Student: How can a small protein cover a site that mixes greasy helices, an exposed strand edge and charges of both signs? The target is cyclic pyranopterin monophosphate synthase, and the binder is an 84-residue miniprotein.

Target sequence: MSGDRLTHVTGDGDVTMVDVGHKDKTERRAVVRTRVKLNGETFALLEGQALPKGDVLTTAKIAGIQAGKQTGTLIPLCHPLFLSYLDVRLTPIAADQSIEIEAEARTTAETGVEMEALVAAQIAAMTVYDMCKAVQRDITITDCRLVHKSGGRSGTYEENPG

Starting binder: GILRINSTISASGSDPEADAKDFVIQFLRALREARRADEDDDVQVKPNITLKFDADVIDLARDLFLGAIAAGETSDELEARLSS

Predicted complex (target, then binder):
């Protein structure tokens, strides 16, 4: 039987041996944002790619994406979740010497992907921290929050536009 | 309605391993609350997590989290292990 249902055989007239009560799969999207606050020295070194551990932003992006893809094993789901999209964007913000991190996950599934986005954003932020700790020990990771969620029965959530 | 999950964790400086475990536990709780809210169509979770740490705490927390993922531990299993 391919999938969770005997779709081409007849779900209507047969005894249902395994009826998952299947929630319709919908397109699910989640966006999480967080921020890593640095001091001026650390920020300048990061922008100049002069930190001892090399390219912080690229390394953090990869670590976040890898962790987000593996989130299904950590947070119990009834079924495996296959992401159709996962990205982590890291943007230096010179005005407050911070790195804005935004993780976006998408799937077609019965459940949302906010966990995958949260894990991706947070691991990326921790990787920035890990790579900067040789020059700054008191880094703050702040405001890790969901800024967009869509595709669930409750409709679309959007943090204030701006 | 919206369920807000707020957490602020600051480095103590005296026991980085304990601080890292506490952070991981709070983060796992925020993730489970976000999952439960997704199952309740009337509730949306807005986690808001702020970390202010010594570098040793961040290293230990990252290792605990990524190690659990690699080992296939669920969040409940990891929390139980860290709380024992």
């Amino acid at each position: 039987m391919s999938g969770d249902r005997l779709t081409h055989v007849t779900g209507d007239g047969d005894v249902t041996m395994v009826d998952v009560g299947h929630k319709d799969k919908t397109e699910r999207r989640a966006v999480v944002r967080t921020r890593v606050k640095l001091n001026g020295e650390t920020f300048a070194l990061l922008e100049g790619q002069a930190l001892p551990k090399g390219d912080v932003l690229t390394t953090a992006k990869i670590a976040g994406i890898q962790a987000g893809k593996q989130t299904g094993t950590l947070i119990p789901l009834c079924h495996p979740l296959f992401l159709s999209y996962l990205d982590v964007r890291l943007t230096p913000i010179a005005a407050d010497q911070s790195i804005e991190i935004e993780a976006e996950a998408r799937t077609t599934a019965e459940t949302g992907v906010e966990m995958e986005a949260l894990v991706a954003a947070q691991i990326a932020a921790m990787t920035v921290y890990d790579m900067c700790k040789a020059v700054q020990r008191d880094i703050t990771i702040t405001d890790c929050r969901l800024v967009h969620k869509s595709g669930g029965r409750s409709g679309t959530y959007e943090e204030n536009p701006g | 309605g919206i369920l807000r999950i707020n957490s602020t964790i600051s480095a103590s400086g005296s026991d980085p391993e304990a601080d890292a475990k506490d952070f991981v536990i709070q983060f796992l709780r925020a993730l489970r609350e976000a999952r439960r809210a997704d199952e309740d169509d009337d509730v949306q979770v807005k986690p808001n997590i702020t970390l202010k740490f010594d570098a040793d705490v961040i290293d230990l927390a990252r290792d605990l989290f990524l190690g659990a993922i690699a080992a296939g531990e669920t969040s409940d299993e990891l929390e139980a292990r860290l709380s024992s």

Tutor: It has to bury nonpolar surface while finding partners for the polar groups it covers. All the structures and binding effects here are computed, not measured. Each step mutates the working design, meaning the best binder so far.

Student: Does Asp41His with Ile49Lys and Asp59Glu help or hurt?

Tutor: It is predicted to hurt. In the starting binder, Asp41 and Asp59 form salt bridges with target Arg153 and Lys133 respectively, while Ile49 pairs its backbone with the target's strand. The variant has no reliable modelled position, so the cause is unclear.

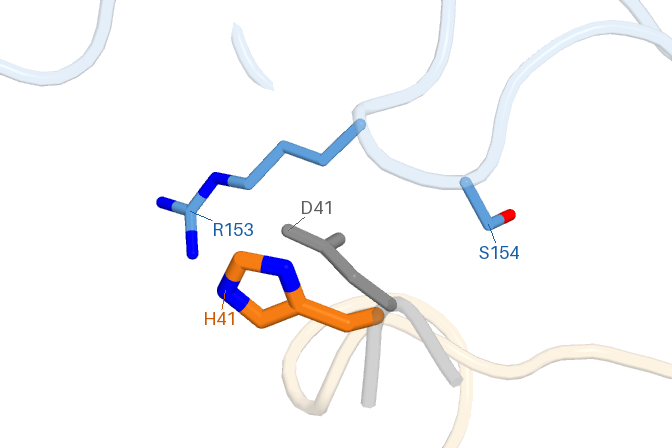
Asp41His beside target Arg153 and Ser154, with the old side chain gray, the new one orange and target residues blue. These views use one predicted model apiece and draw its polar contacts as dashes; the text goes by what most predictions agree on, which may be fewer bonds.

Student: Do Phe23Ile, Ile49Thr and Lys52Met weaken or strengthen the association?

Tutor: They weaken it, by prediction. Binder Phe23 originally rests on target Met126, and binder Lys52 on target Thr140. Threonine could in principle keep position 49's backbone bonds, but the new complex is too uncertain to tell.

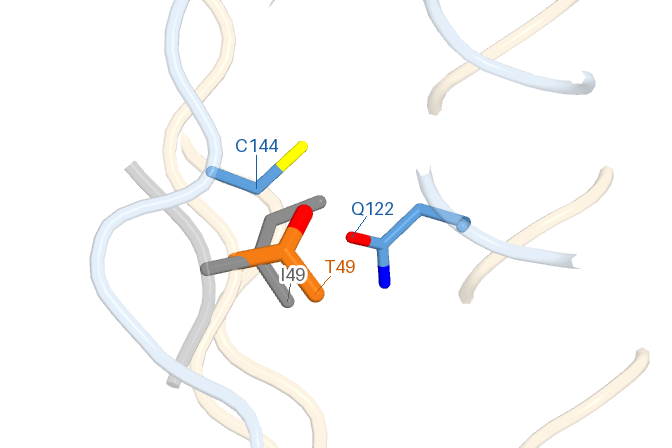
Ile49Thr beside target Gln122 and Cys144.

Student: What is your verdict on Phe23Leu, Leu31Asp and Lys52Ile: a help, a hindrance or neither?

Tutor: A predicted hindrance. Binder Leu31, on helix 1, nestles among target Ile75, Met115, Leu118 and Val119. Burying a carboxylate there is probably costly, though three mutations and no trustworthy structure leave that an inference.

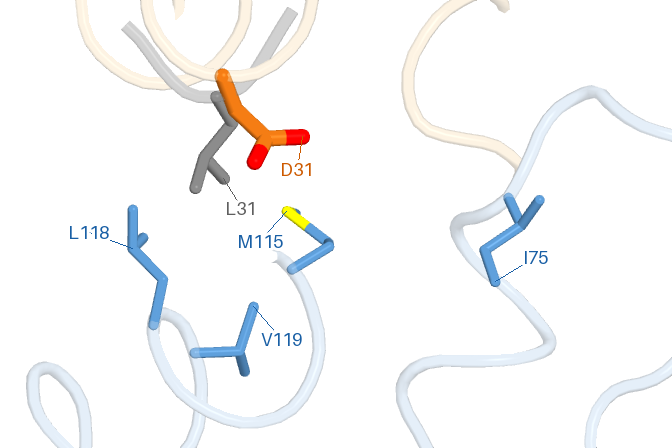
Leu31Asp among target Ile75, Met115, Leu118 and Val119.

Student: Should a variant with Ile2Tyr, Ile58Val and Ala68Met bind worse than the working design?

Tutor: Yes, it is expected to bind worse. Of these binder positions, only Ile58 has substantial contact, against target Met126 and Tyr129. Valine might leave a gap, but the variant cannot be placed with confidence.

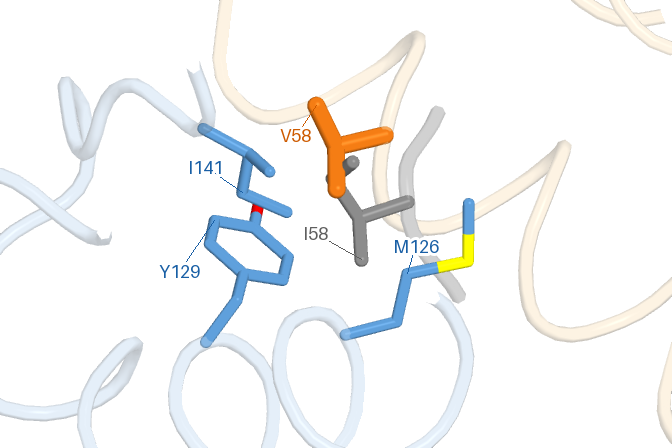
Ile58Val beside target Met126, Tyr129 and Ile141.

Student: Does Ala37Trp help or hurt?

Tutor: Neither, as modelled. The alanine makes no steady contact, whereas tryptophan reaches target Leu146, Lys149 and Tyr157. Other contacts disappear, including binder Ala34's with target Met115, perhaps offsetting the gain. Alanine stays.

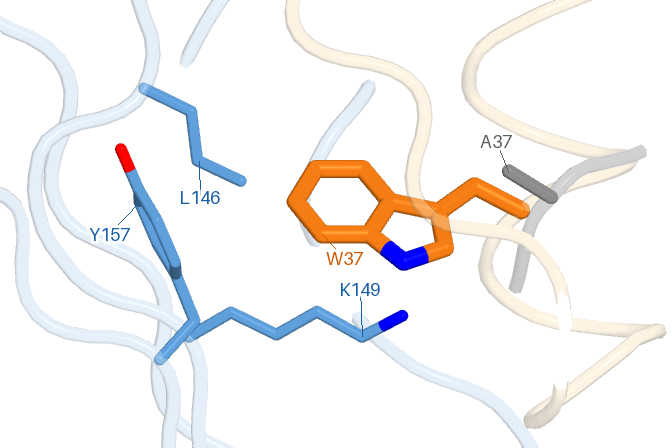
Ala37Trp beside target Leu146, Lys149 and Tyr157.

Student: Do Lys52Leu, Phe53Ile and Ile58Tyr weaken or strengthen binding?

Tutor: They are predicted to weaken it, so the starting binder remains the working design. The original residues, on strand 2 and helix 2, meet target Thr140, Tyr129 and Met126. A tyrosine might crowd that junction, but no dependable structure shows it.

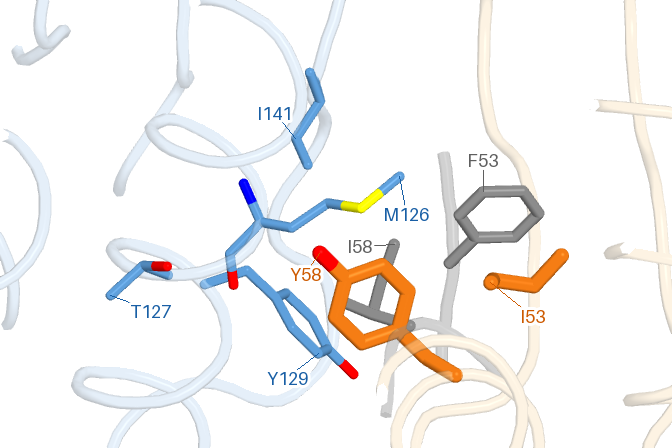
Ile58Tyr and Phe53Ile near target Met126, Thr127, Tyr129 and Ile141.

Student: Is Asp59Ser a help, a hindrance or neither?

Tutor: A large predicted help, and it enters the working design. The aspartate, on helix 2, forms a salt bridge with target Lys133 but sits close to the negative target Asp130. Serine hydrogen-bonds to both. Removing the repulsion probably outweighs losing the bridge, since a neutral hydroxyl can serve neighbours of either charge.

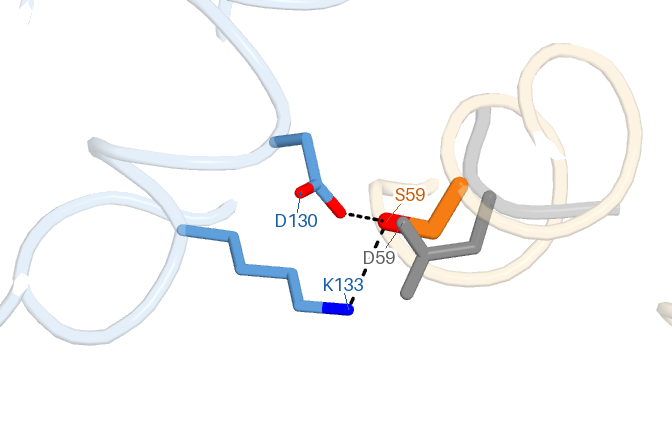
Asp59Ser beside target Asp130 and Lys133.

Student: Should adding Ala34Ile, Asp38Glu and Phe53Ala make binding worse?

Tutor: No, predicted binding improves, and all three carry forward. Binder Ile34 keeps alanine's contact with target Met115 and extends to target Leu118, covering more greasy surface. Binder Glu38 gives up aspartate's hydrogen bonds and its bridge to target Lys149, and stays near the like-charged target Glu114. Binder Ala53 loses a backbone bond to target Tyr129 and only grazes target Arg137 and Ile139. This step alone cannot divide the credit.

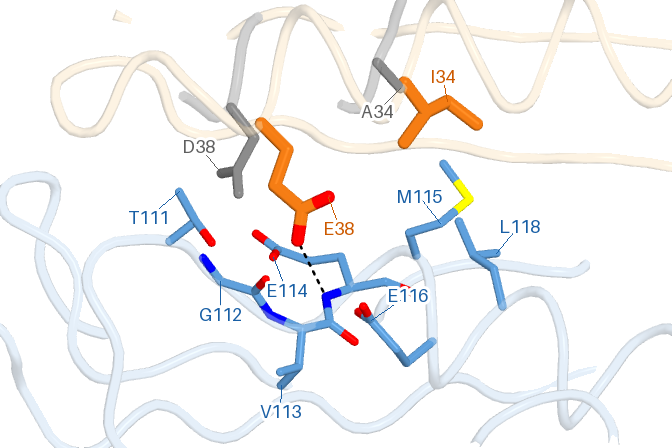
Asp38Glu and Ala34Ile near target Thr111, Glu114, Met115 and Leu118.

Student: Does Phe65Asp with Leu66Ile help or hurt?

Tutor: It hurts greatly in the prediction. Binder Phe65 lies against target Leu74, Val119 and Ile123, whereas aspartate merely brushes the last. Binder Ile66 contacts target Ile123 more fully than leucine does, but that apparently cannot repay swapping a ring for a charge on a hydrophobic patch.

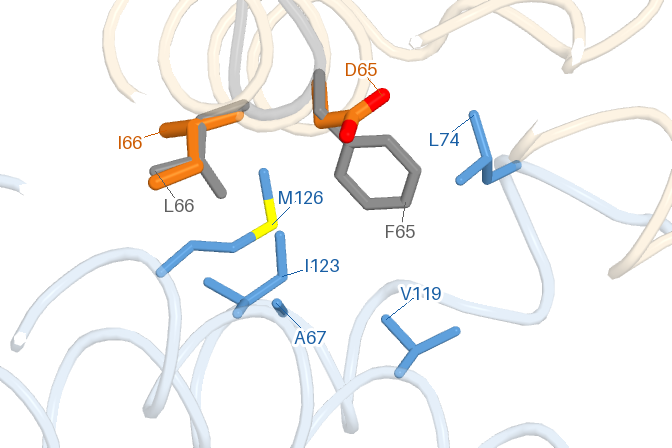
Phe65Asp and Leu66Ile near target Ala67, Leu74, Val119 and Ile123.

Student: Do Leu28Phe, Leu51Asn and Arg62Gln weaken or strengthen the association?

Tutor: They weaken the modelled association. Binder Phe28 still touches target Leu74. Binder Asn51 keeps the backbone pairing and hydrogen-bonds to target Gln122, but loses leucine's packing against target Gln122, Met126 and Ile141. Binder Gln62 keeps the hydrogen bond to target Thr127 with less packing. Reduced burial is a plausible shared cause.

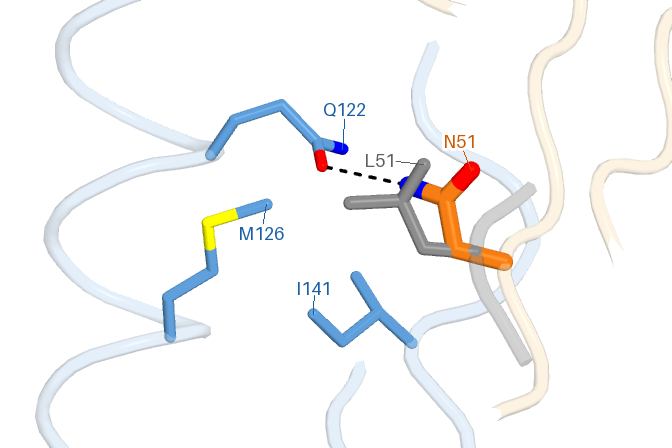
Leu51Asn beside target Gln122, Met126 and Ile141.

Student: What is your verdict on Ala53Phe alone?

Tutor: A hindrance to predicted binding, so alanine stays. Where alanine scarcely meets the target, phenylalanine restores the backbone bond to target Tyr129, and hydrogen bonds return along the strand, although binder Pro47 leaves target Leu118. The contacts do not readily explain the result, but this isolated change favors the small side chain.

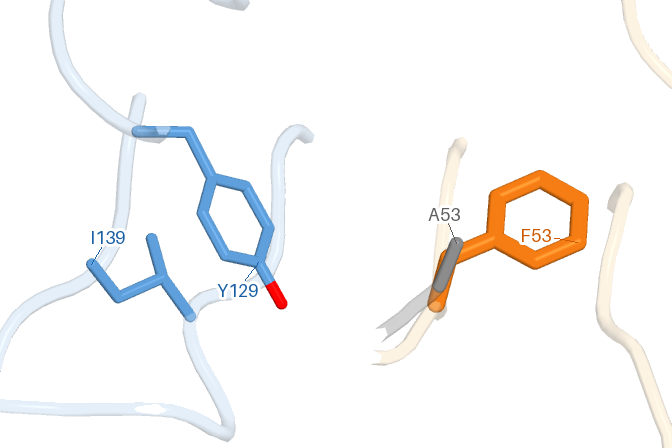
Ala53Phe beside target Tyr129 and Ile139.

Student: Should Leu31Val with Ser59Arg bind worse than the working design?

Tutor: Yes, far worse, as computed. The shorter valine keeps target Ile75 and Met115 but no longer reaches target Val119. Arginine loses serine's hydrogen bonds and brings positive charge beside target Lys133. Either or both could be responsible.

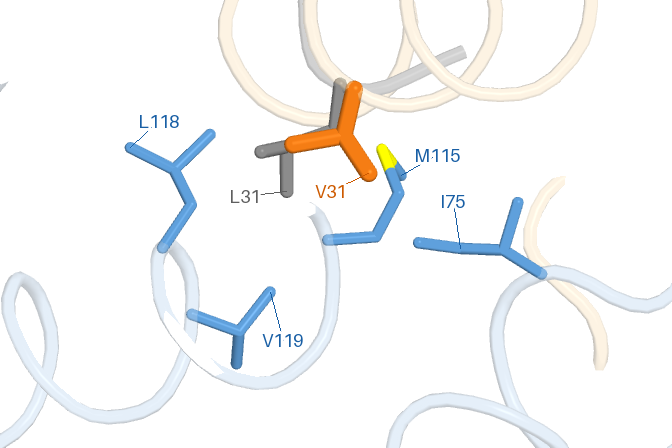
Leu31Val among target Ile75, Met115, Leu118 and Val119.

Student: Does Glu38Tyr with Asp56Phe help or hurt?

Tutor: It is predicted to help, and both join the working design. Tyrosine removes a negative charge beside target Glu114 and lies against that residue and target Lys149. Phenylalanine trades a salt bridge with target Arg137 for packing against target Lys133 and Arg137. Long charged side chains have hydrocarbon stems, which may be why rings suit these places.

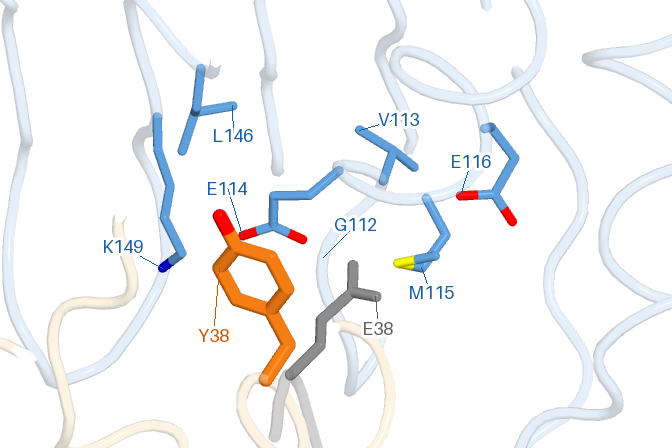
Glu38Tyr near target Glu114, Met115, Leu146 and Lys149.

Student: Do Arg35Tyr, Asn48Leu and Ala53Trp weaken or strengthen binding?

Tutor: They sharply weaken predicted binding. Tyrosine loses arginine's contact with target Ile75, though it bonds to the backbone of target Leu77 and Cys78. Leucine cannot make asparagine's hydrogen bond to target Asp143. Binder Ala53 by now pairs its backbone with target Ile139, and tryptophan loses that bond. A loosened strand pairing may explain the drop.

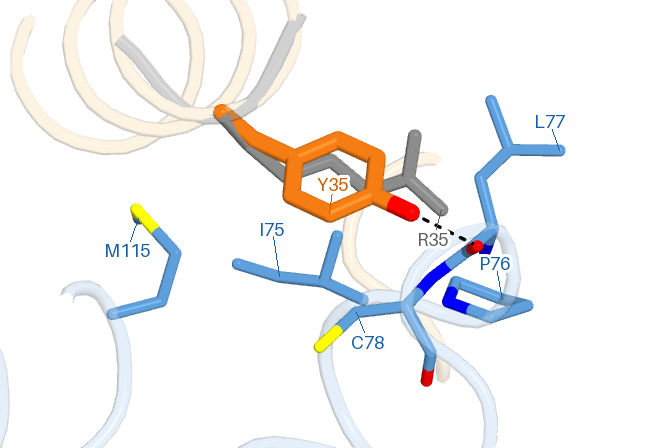
Arg35Tyr near target Ile75, Leu77, Cys78 and Met115.

Student: Are Tyr38Glu, Leu51Ile and Phe56Asp a help, a hindrance or neither?

Tutor: A hindrance, by prediction. Both rings revert to acids, restoring the bridge to target Arg137 but also the repulsion near target Glu114. Binder Ile51 holds target Ile141 and loses target Gln122. This fits a preference for the rings, although the isoleucine prevents a clean comparison.

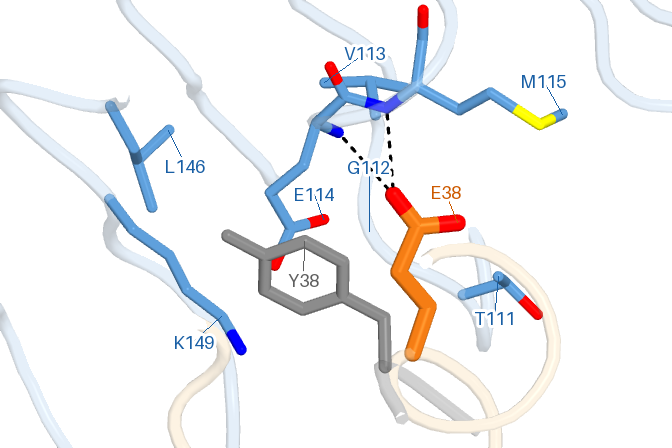
Tyr38Glu near target Glu114, Met115 and Lys149.

Student: Should the Arg35Lys variant bind worse?

Tutor: No, it is expected to bind about the same, and arginine stays. Both residues lie along target Ile75, Leu77 and Met115, suggesting that either long, positively tipped side chain serves.

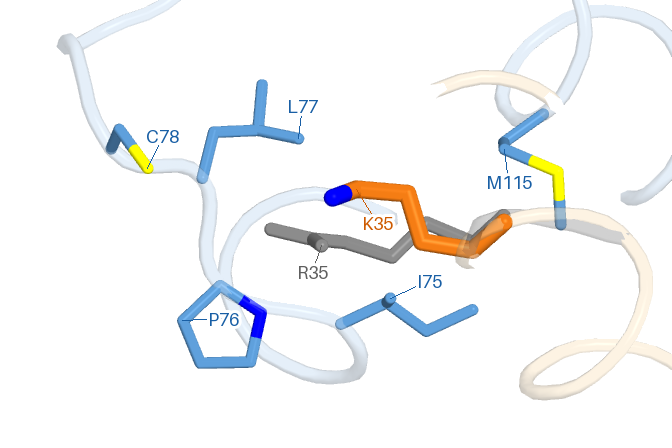
Arg35Lys beside target Ile75, Leu77 and Met115.

Student: Do Arg35Ile, Ala55Leu and Glu73Gln help or hurt?

Tutor: They hurt predicted binding badly. Isoleucine keeps arginine's packing partners, and binder position 73 hardly touches the target either way. Binder Leu55 loses alanine's backbone bond with target Arg137, while binder Asp41 loses its bridge to target Arg28 and contacts with target Gly152 and Arg153. The binder may shift, but no single mutation can be blamed.

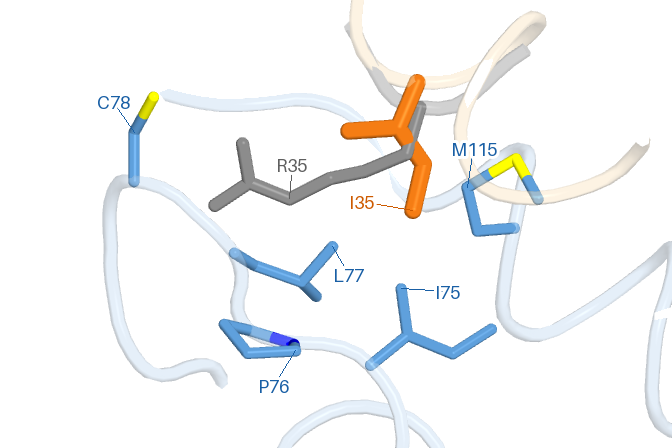
Arg35Ile beside target Ile75, Leu77 and Met115.

Student: Which design is best overall?

Tutor: The one carrying Ala34Ile, Asp38Tyr, Phe53Ala, Asp56Phe and Asp59Ser relative to the start. Its predicted binding is far better, and its interface is modelled with confidence.

Final binder: GILRINSTISASGSDPEADAKDFVIQFLRALREIRRAYEDDDVQVKPNITLKADAFVISLARDLFLGAIAAGETSDELEARLSS

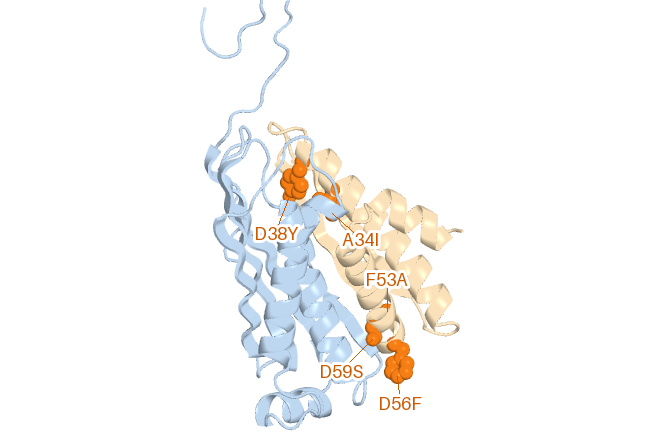
The final complex, with the target pale blue, the binder pale orange and side chains that differ from the start as orange spheres.

Student: So what does this target want from a binder?

Tutor: The predictions favor hydrophobic side chains on the target's helices: binder Leu31 and Ile34 around target Met115, binder Phe27 and Ile58 on target Met126, and binder Phe65 against target Leu74, Val119 and Ile123. Alongside, binder Ile49, Leu51 and Ala53 pair their backbones with the target's strand, with leucine adding packing and alanine preferred to phenylalanine at 53.

Among the charges, the clearest predicted preference is a small, neutral hydrogen-bonding residue at binder position 59, between target Asp130 and Lys133. Aromatic rings at binder positions 38 and 56 are favored as a pair, and position 35 accepts arginine or lysine. Though mostly from combined mutations, the predictions argue against shortening or adding polarity to the hydrophobic anchors, adding bulk at binder positions 53 and 55, and placing a charge next to a like one, even when it also makes a salt bridge.